User: What surface does this nanobody cover on its target, a bacterial transcriptional regulator of the PadR family?

Target: MTVAASRRTELLRGVLDLCLLAVISESPAYGYEMTKRLGDRGLVRVGEGSIYPLLGRLERDGLVETYRARSSNGGPPRKYYRPSQAGRVALAIGLPEWRATRDAVDAVLASARIEGAS

Starting nanobody: DVQLVESGGGLVQPGGSLRLSCAASGRTFSTRVMGWFRQAPGKAREFVVAIIPSGSTHDAVSLEGRFTISRDNAKNTVYLQINSLRPEDTAVYYCASFGPKRRGNMVYVNGDEYWGQGTLVTVSS

Predicted structure:
Amino acid sequence: MTVAASRRTELLRGVLDLCLLAVISESPAYGYEMTKRLGDRGLVRVGEGSIYPLLGRLERDGLVETYRARSSNGGPPRKYYRPSQAGRVALAIGLPEWRATRDAVDAVLASARIEGAS
Amino acid sequence: DVQLVESGGGLVQPGGSLRLSCAASGRTFSTRVMGWFRQAPGKAREFVVAIIPSGSTHDAVSLEGRFTISRDNAKNTVYLQINSLRPEDTAVYYCASFGPKRRGNMVYVNGDEYWGQGTLVTVSS
């Protein structure tokens, strides 16, 4: 994990947990698949090294379950993640709370003036 | 420890309504996140609705607001009101209790969870 990737993960810490829960609630995934799904939605600088510490925390908190299975592409078995029942509740609580926070921040920033730029 | 006992299940007609109850004992009820889940025959258990200590409720979008949770802290009881019942609502309904947790500015639950034994709701086709 690079220093820049670690700092970015810390800045996004609470939101990334919610993003990981959302991604695996669509369908179970292993680490690489999660980074790809995040990248497809614009979170392109979140690599496997950034998400494994978060997955460890989610597992310790009981918010995800894991199992081993082979991917559709074959190869060795991978550690797949899916939300636990607590994880589904956490996602249901977190989504509207995030949206309210997003909207509040946007409202504050919308009142800001940029002096001297023009 | 928390013990949860659901009641109020039974046979109902499509379009009807039903109110389920969940009596809780043990740990401080008012500080916990309470929720309802259901499991239809041959399907995975699914989330229905939750209520957090502040009183805010959070339901599964796919259920179109037909399911309303409420709590009575004085009676240590959680309720599930089910309206406009459909045959696909046939399931065992489980009450669940989760410990609250915060991570940053987000409210989460933790894996300190307890489950009731469930109550069967059957909607005749």
């Amino acid at each position: 994990m690079t220093v820049a990737a670690s700092r970015r993960t810390e800045l996004l810490r609470g939101v990334l947990d919610l993003c990981l829960l959302a991604v695996i609630s669509e369908s179970p995934a292993y680490g690489y698949e999660m980074t790809k799904r995040l990248g497809d939605r614009g979170l392109v600088r979140v690599g496997e090294g950034s998400i494994y510490p978060l997955l460890g925390r989610l597992e310790r908190d009981g918010l995800v379950e894991t199992y081993r299975a082979r991917s559709s592409n074959g190869g060795p078995p991978r550690k797949y993640y899916r939300p636990s029942q607590a994880g589904r509740v956490a996602l249901a609580i977190g989504l509207p709370e995030w949206r309210a926070t997003r909207d509040a921040v946007d409202a504050v920033l919308a009142s800001a003036r940029i002096e001297g730029a023009s | 420890d928390v013990q949860l006992v659901e009641s109020g299940g039974g046979l109902v007609q499509p379009g009807g309504s039903l109110r389920l109850s969940c009596a809780a004992s043990g740990r401080t009820f008012s500080t916990r996140v309470m929720g309802w889940f259901r499991q239809a025959p041959g399907k995975a258990r699914e989330f229905v609705v939750a209520i957090i200590p502040s009183g805010s409720t959070h339901d599964a979008v796919s259920l179109e607001g037909r399911f309303t949770i409420s709590r009575d802290n004085a009676k240590n009881t959680v309720y599930l009101q089910i309206n406009s019942l459909r045959p696909e609502d046939t399931a065992v309904y489980y009450c669940a209790s989760f410990g609250p947790k915060r991570r940053g500015n987000m409210v989460y639950v933790n894996g300190d969870e307890y489950w009731g034994q469930g109550t069967l709701v059957t909607v005749s086709s």

Expert: It covers a mostly helical surface. One part is a largely nonpolar stretch running from the target's Gln85 through Ala86, Val89, Ala90, Ala92 and Ile93 to Trp98. Beside it lie Leu63 and a charged patch of Asp17, Arg57 and Asp61. The binder meets these with CDR3, CDR2 and some framework residues, numbered sequentially along each chain. All structures and binding effects here are model predictions, not experimental findings.

User: What does Ala50→Ile/Arg103→Ile/Met106→Leu do to the starting design?

Expert: Predicted binding is reduced. In CDR2, Ile50 fits more closely against the target's Val89 and Ile93 than alanine did. In CDR3, however, Ile103 gives up arginine's salt bridges to the target's Asp17 and Asp61, and Leu106 loses methionine's contact with Gly94 and Trp98. Those losses may outweigh the gain, though the three mutations are not separated.

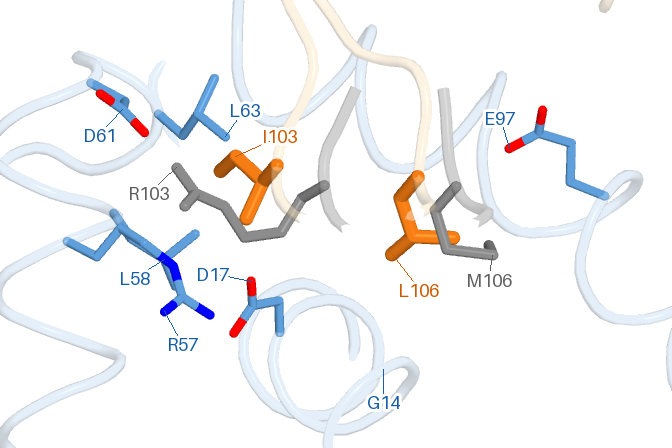
Arg103→Ile and Met106→Leu near the target's Asp17, Arg57, Asp61 and Glu97, with old side chains gray, new ones orange and target residues blue. Throughout, dashed lines are the polar contacts of just the one model drawn; only those that persist from model to model count as bonds in the text.

User: And Arg103→Gly alone?

Expert: The predicted effect is strongly negative, and the binder has no reliable placement. Arginine paired with the target's Asp17 and Asp61, despite lying near the like-charged Arg57. Glycine removes that charge and loosens the backbone, and either could unsettle the starting CDR3.

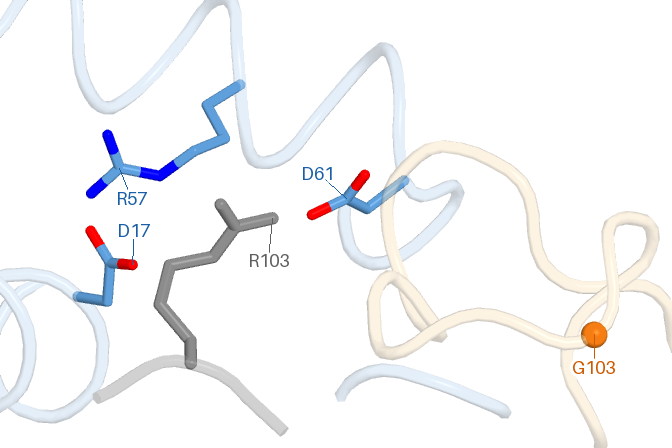
Arg103→Gly, laid onto the earlier pose, with the target's Asp17, Arg57 and Asp61.

User: How does Tyr108→Lys fare?

Expert: It is predicted to impair binding severely. This CDR3 tyrosine rests on the target's Leu63 and Ala90, whereas the lysine variant has no dependable pose. A flexible, charged chain is probably a poor substitute for a ring on that nonpolar surface.

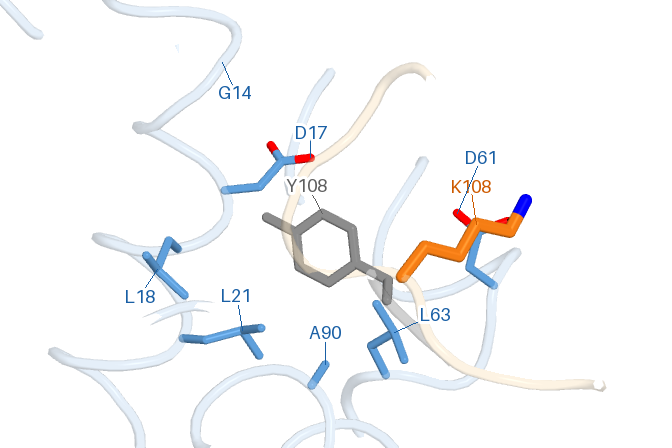
Tyr108→Lys near the target's Leu18, Leu21, Leu63 and Ala90.

User: What about Val107→Thr/Tyr108→Trp/Gly111→Ala?

Expert: Predicted binding is greatly reduced, with the binding mode left uncertain. In the starting CDR3, Val107 touches the target's Ile93, Tyr108 covers Leu63 and Ala90, and Gly111 makes a backbone hydrogen bond with Asp61. Added polarity at 107, a larger ring at 108 or a more restricted backbone at 111 could each be responsible.

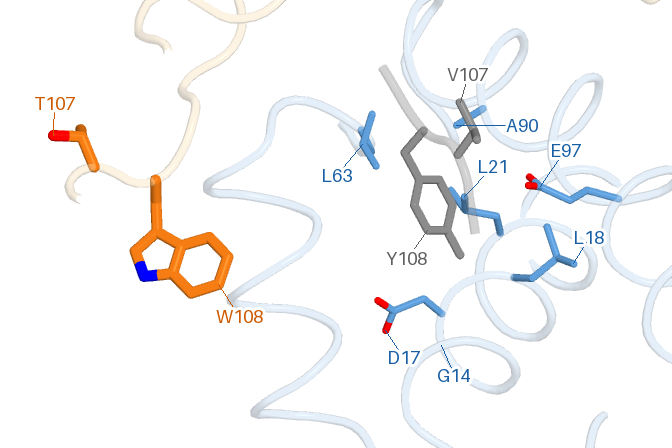
Tyr108→Trp and Val107→Thr, laid onto the earlier pose, near the target's Leu18, Leu63 and Ala90.

User: What happens with Glu113→Met?

Expert: The predicted effect is very negative, and no trustworthy pose emerges. This CDR3 glutamate only grazes the target's Gln85 and Ala86, so its contacts do not explain the result. It may help shape the loop.

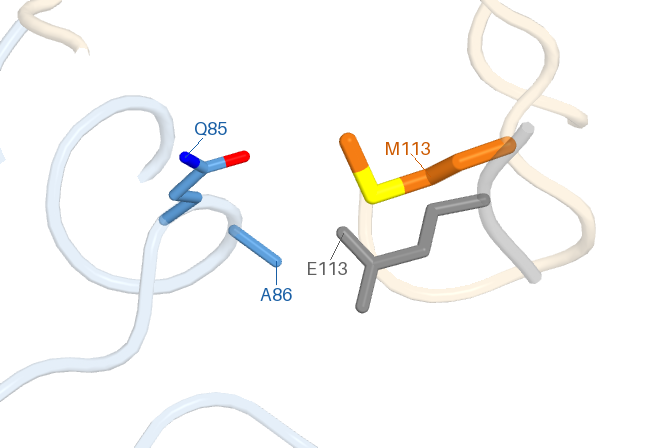
Glu113→Met beside the target's Gln85 and Ala86.

User: And Val33→Trp, in CDR1?

Expert: Predicted binding is sharply reduced. Valine sits just within reach of the target's Val89 and Ile93, and with tryptophan the complex cannot be placed reliably. There may be too little room for so large a ring.

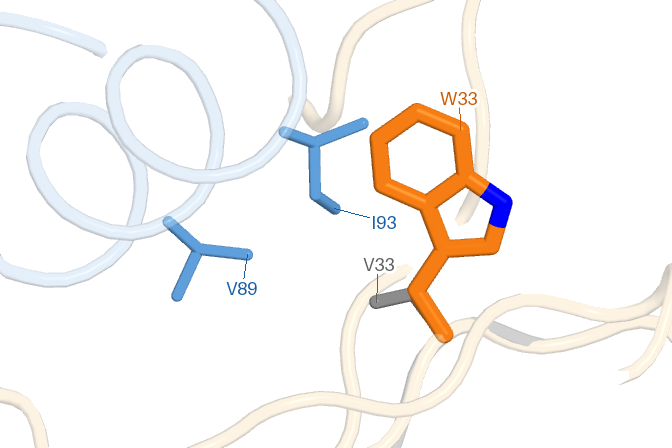
Val33→Trp beside the target's Val89 and Ile93.

User: What comes of Asn105→Ser/Glu113→Arg?

Expert: The pair is predicted to impair binding badly, leaving the pose in doubt. Both CDR3 residues made only glancing contact, Asn105 with the target's Glu97 and Glu113 with Gln85 and Ala86. Given the methionine result, losing Glu113 is a plausible cause, but serine may contribute.

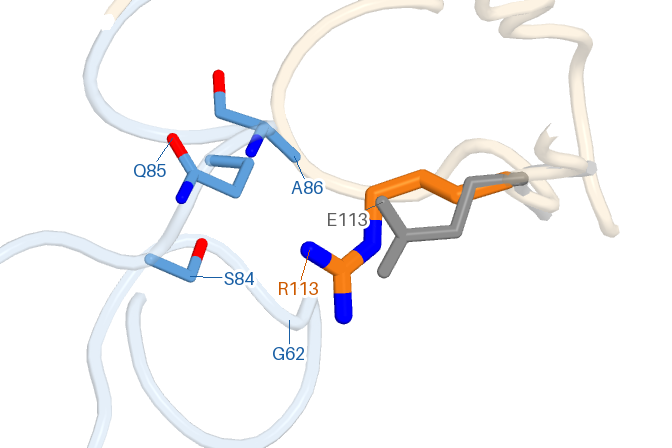
Glu113→Arg, laid onto the earlier pose, near the target's Gln85 and Ala86.

User: How about Ile52→Thr, in CDR2?

Expert: Predicted binding is improved, and this variant becomes the current lead. Threonine, smaller but still branched, keeps the contact with the target's Ile93. The binder's Val33 now also settles on Ile93, while its Asn105 meets Gly14 and hydrogen-bonds to Asp17. Meanwhile, its Lys101 comes away from Asp61, and its Arg103 leaves both the Asp17 salt bridge and the repulsion from Arg57. The smaller side chain may let the loops seat better.

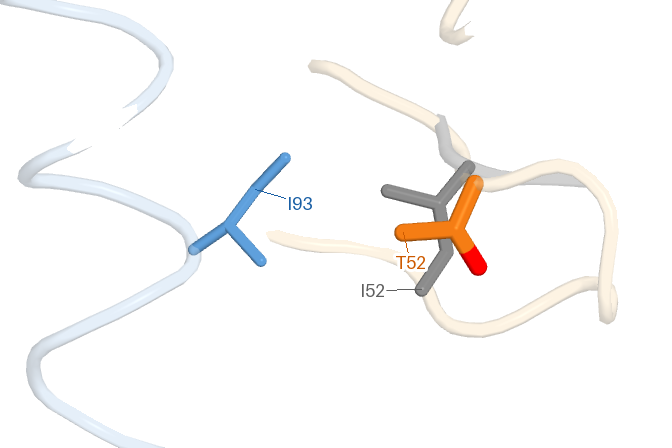
Ile52→Thr beside the target's Ile93.

User: On that lead, what does Ala50→Pro/Gly104→Ile/Gly111→Ser do?

Expert: The predicted effect is heavily negative, with no credible pose. The binder's Ala50 and Gly104 only brushed the target's Val89 and Gly14, respectively, while Gly111 bonded to the Asp61 backbone. All three mutations restrict backbone shape, so distortion is a reasonable guess, though none can be singled out.

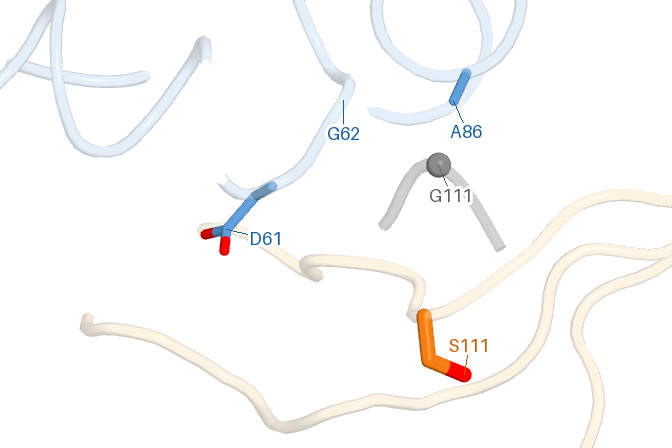
Gly111→Ser, laid onto the earlier pose, near the target's Asp61, Gly62 and Ala86.

User: What about His58→Tyr/Asn105→Phe/Met106→Leu?

Expert: Predicted binding is much reduced, and the pose shifts. In CDR2, Tyr58 adds the target's Pro96 to histidine's contacts with Ala92 and Ile93. In the lead, Met106 lies against the target's Val15, Leu18, Glu97 and Trp98, with a backbone hydrogen bond to Gly14. Now Phe105 leaves Asp17 to occupy Glu97, Trp98 and Thr101, and Leu106 moves toward Leu21, Leu63 and Ala90. The binder's Tyr108 also loses its hold on Ile93 and Gly94. This rearrangement of CDR3 probably accounts for the loss.

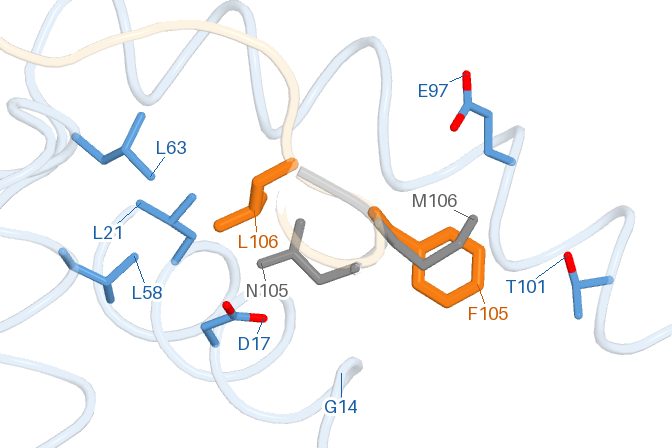
Met106→Leu and Asn105→Phe, with the old binder laid onto the new pose, near the target's Gly14, Leu21, Leu63 and Glu97.

User: And Phe98→Ile/Met106→Tyr/Asn110→Phe?

Expert: These CDR3 mutations are predicted to impair binding greatly, and the pose is unresolved. The lead's Phe98 covers the target's Ala86 and Val89, Met106 fits between Leu18 and Trp98, and Asn110 skirts Asp61, Leu63 and Ala86. Removing one ring could leave a gap, while adding the others could crowd the interface.

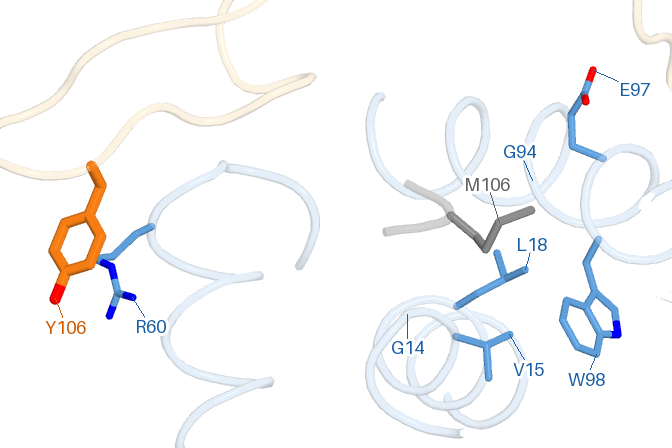
Met106→Tyr, laid onto the earlier pose, near the target's Val15, Leu18, Glu97 and Trp98.

User: What is the effect of Asn110→His/Gly111→Ser/Glu113→Asp?

Expert: It is predicted to be strongly negative, with no firm placement. Of these binder residues, only Gly111 had a substantial contact, its backbone bond to the target's Asp61. Every variant replacing that glycine has fared poorly, but always with other mutations, and here the histidine or the shortened acid could also matter.

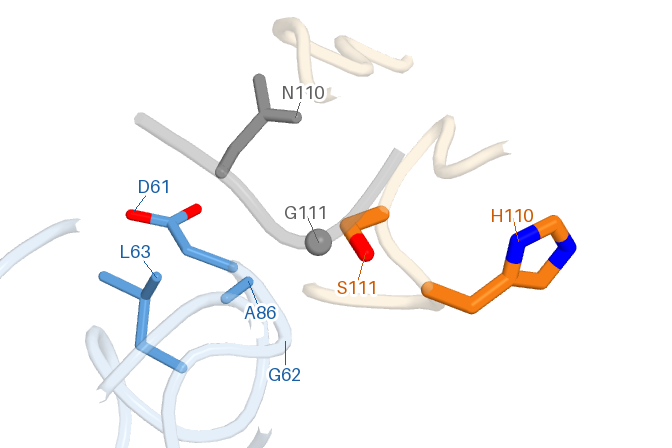
Asn110→His and Gly111→Ser, laid onto the earlier pose, near the target's Asp61, Leu63 and Ala86.

User: How does Thr52→Ser/Tyr108→Leu compare with the lead?

Expert: Predicted binding is reduced by a wide margin. The binder's Thr52 touched the target's Ile93, and Tyr108 lay across Ile93, Gly94 and Glu97. Neither replacement keeps a consistent contact, and the binder's Asn105 slips off Gly14. Both side chains may simply be too small to reach the helix.

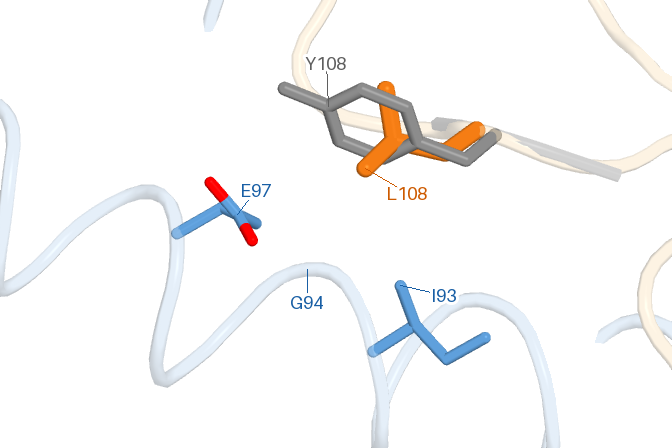
Tyr108→Leu near the target's Ile93, Gly94 and Glu97.

User: What does His58→Tyr/Asn105→Gly give?

Expert: The predicted effect is positive, making this the current lead. Tyr58 keeps histidine's contacts with the target's Ala92 and Ile93, extends over Pro96 and Glu97, and hydrogen-bonds to Glu97. Gly105 gives up the bond to Asp17 and only skims Gly14, and the binder's Thr52 leaves Ile93. Tyrosine's longer reach is an attractive explanation, though glycine may also ease the loop. The earlier loss with Tyr58 thus probably came from the accompanying mutations.

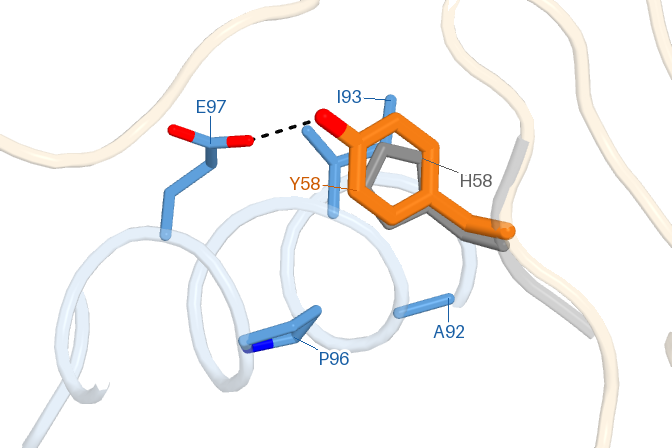
His58→Tyr beside the target's Ala92, Ile93, Pro96 and Glu97.

User: And Val109→Leu/Asn110→Asp?

Expert: Predicted binding is greatly reduced. Leu109 adds the target's Ala86 to valine's contacts with Val89 and Ala90, and the binder's Val107 moves from Leu63 to Leu18 and Leu21. Asp110 presses against the target's Asp61, which asparagine only brushed. Bringing two acids together may be costly, although leucine's bulk could also be at fault.

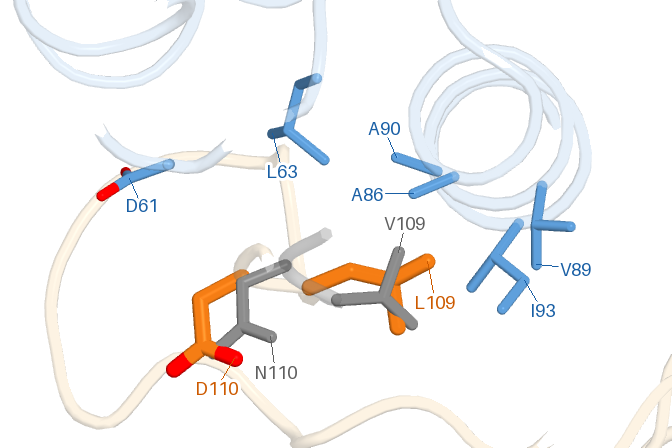
Val109→Leu and Asn110→Asp near the target's Asp61, Ala86, Val89 and Ala90.

User: What about Ser54→Gly/Lys101→Arg/Asn110→Thr?

Expert: This variant is predicted to improve binding and becomes the current lead. Position 54 in CDR2 has no lasting target contact before or after. Arg101 forms salt bridges with the target's Asp17 and Asp61 and leans on Leu63, where lysine had no stable partner. Thr110 sits against Asp61 without bringing a negative charge, and the binder's Val107 gains Leu18 and Leu21 while keeping Leu63. Any of these changes could contribute.

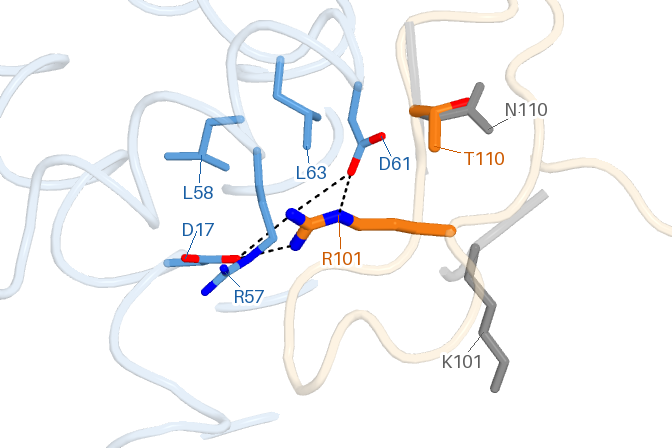
Lys101→Arg and Asn110→Thr near the target's Asp17, Asp61 and Leu63.

User: What happens with Arg101→Ser?

Expert: Predicted binding is essentially unchanged, and the lead keeps Arg101. Serine loses the salt bridges and the contact with the target's Leu63. The binder's Val107 also leaves Leu21, and its Arg103 approaches the like-charged Arg57 and Arg60. The salt bridges therefore appear dispensable, which suggests that Thr110, Gly54 or both supplied the preceding gain.

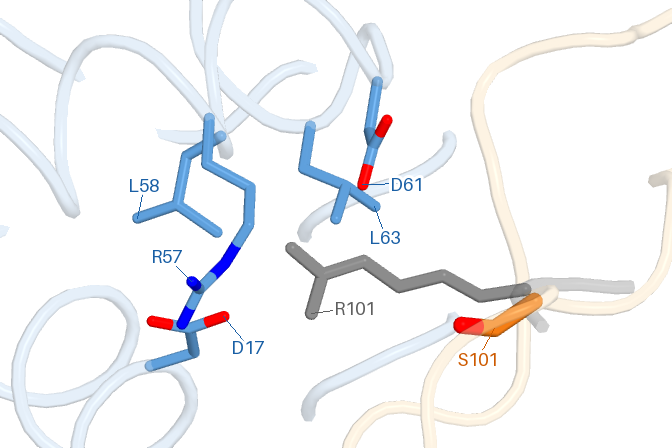
Arg101→Ser near the target's Asp17, Arg57, Asp61 and Leu63.

User: And Tyr58→Met/Gly105→Leu/Val109→Asp?

Expert: The predicted effect is severely negative, and the pose becomes unreliable. Methionine cannot reproduce the hydrogen bond from the binder's Tyr58 to the target's Glu97, leucine adds bulk near Gly14, and aspartate puts a charge where valine met Val89 and Ala90. Each is a plausible liability.

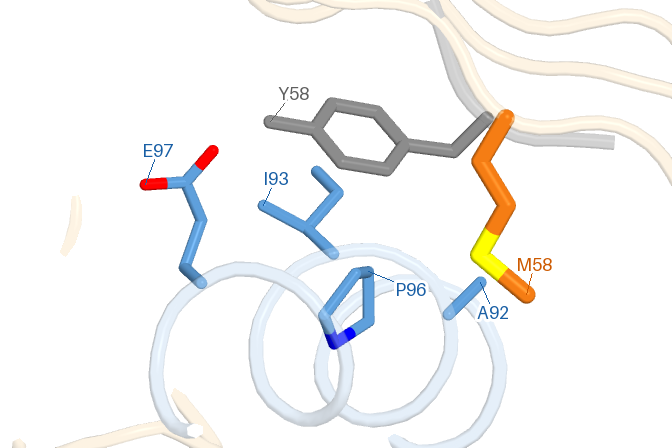
Tyr58→Met, laid onto the earlier pose, near the target's Ala92, Ile93, Pro96 and Glu97.

User: Which design comes out best overall?

Expert: It is the one carrying Ile52→Thr/Ser54→Gly/His58→Tyr/Lys101→Arg/Asn105→Gly/Asn110→Thr. Its predicted binding is greatly improved over the start, and its interface is modelled with confidence.

Final nanobody: DVQLVESGGGLVQPGGSLRLSCAASGRTFSTRVMGWFRQAPGKAREFVVAITPGGSTYDAVSLEGRFTISRDNAKNTVYLQINSLRPEDTAVYYCASFGPRRRGGMVYVTGDEYWGQGTLVTVSS

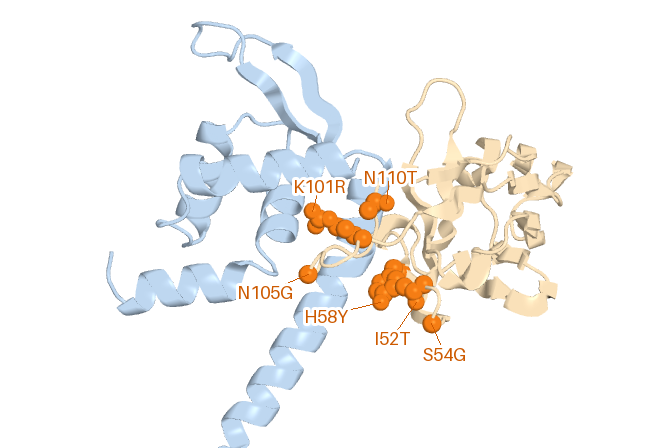
The final complex, with the target pale blue, the binder pale orange and side chains that differ from the start as orange spheres.

User: So what does this target want from a binder?

Expert: The predictions favor aromatic and compact nonpolar side chains along the target's helix from Gln85 to Glu97. The binder's Phe37, Phe47, Phe98, Val109 and Trp115 cover its first part, and Val33 meets Ile93. Tyr58 and Tyr108 reach on to Glu97, with Tyr58 supplying a hydrogen bond. Next to them, a flexible Met106 fits among the target's Val15, Leu18 and Trp98, and Val107 lies on Leu18, Leu21 and Leu63.

At the target's Asp61, the favored arrangement is a small neutral Thr110 and a backbone hydrogen bond from Gly111, while the charge on Arg101 appears optional. Threonine at binder position 52 and glycine at 105 are also favored, and Arg103 and Glu113 are worth retaining, since replacing either alone in the starting design greatly reduces predicted binding.

The predictions argue against tryptophan at binder position 33 and lysine at 108. Less certainly, because these mutations came in combinations, they disfavor acids at 109 or 110, bulk at 104 or 105, and replacing Met106 or Gly111. Extra contacts alone do not ensure better predicted binding, and preserving the shape of CDR3 seems to matter as much.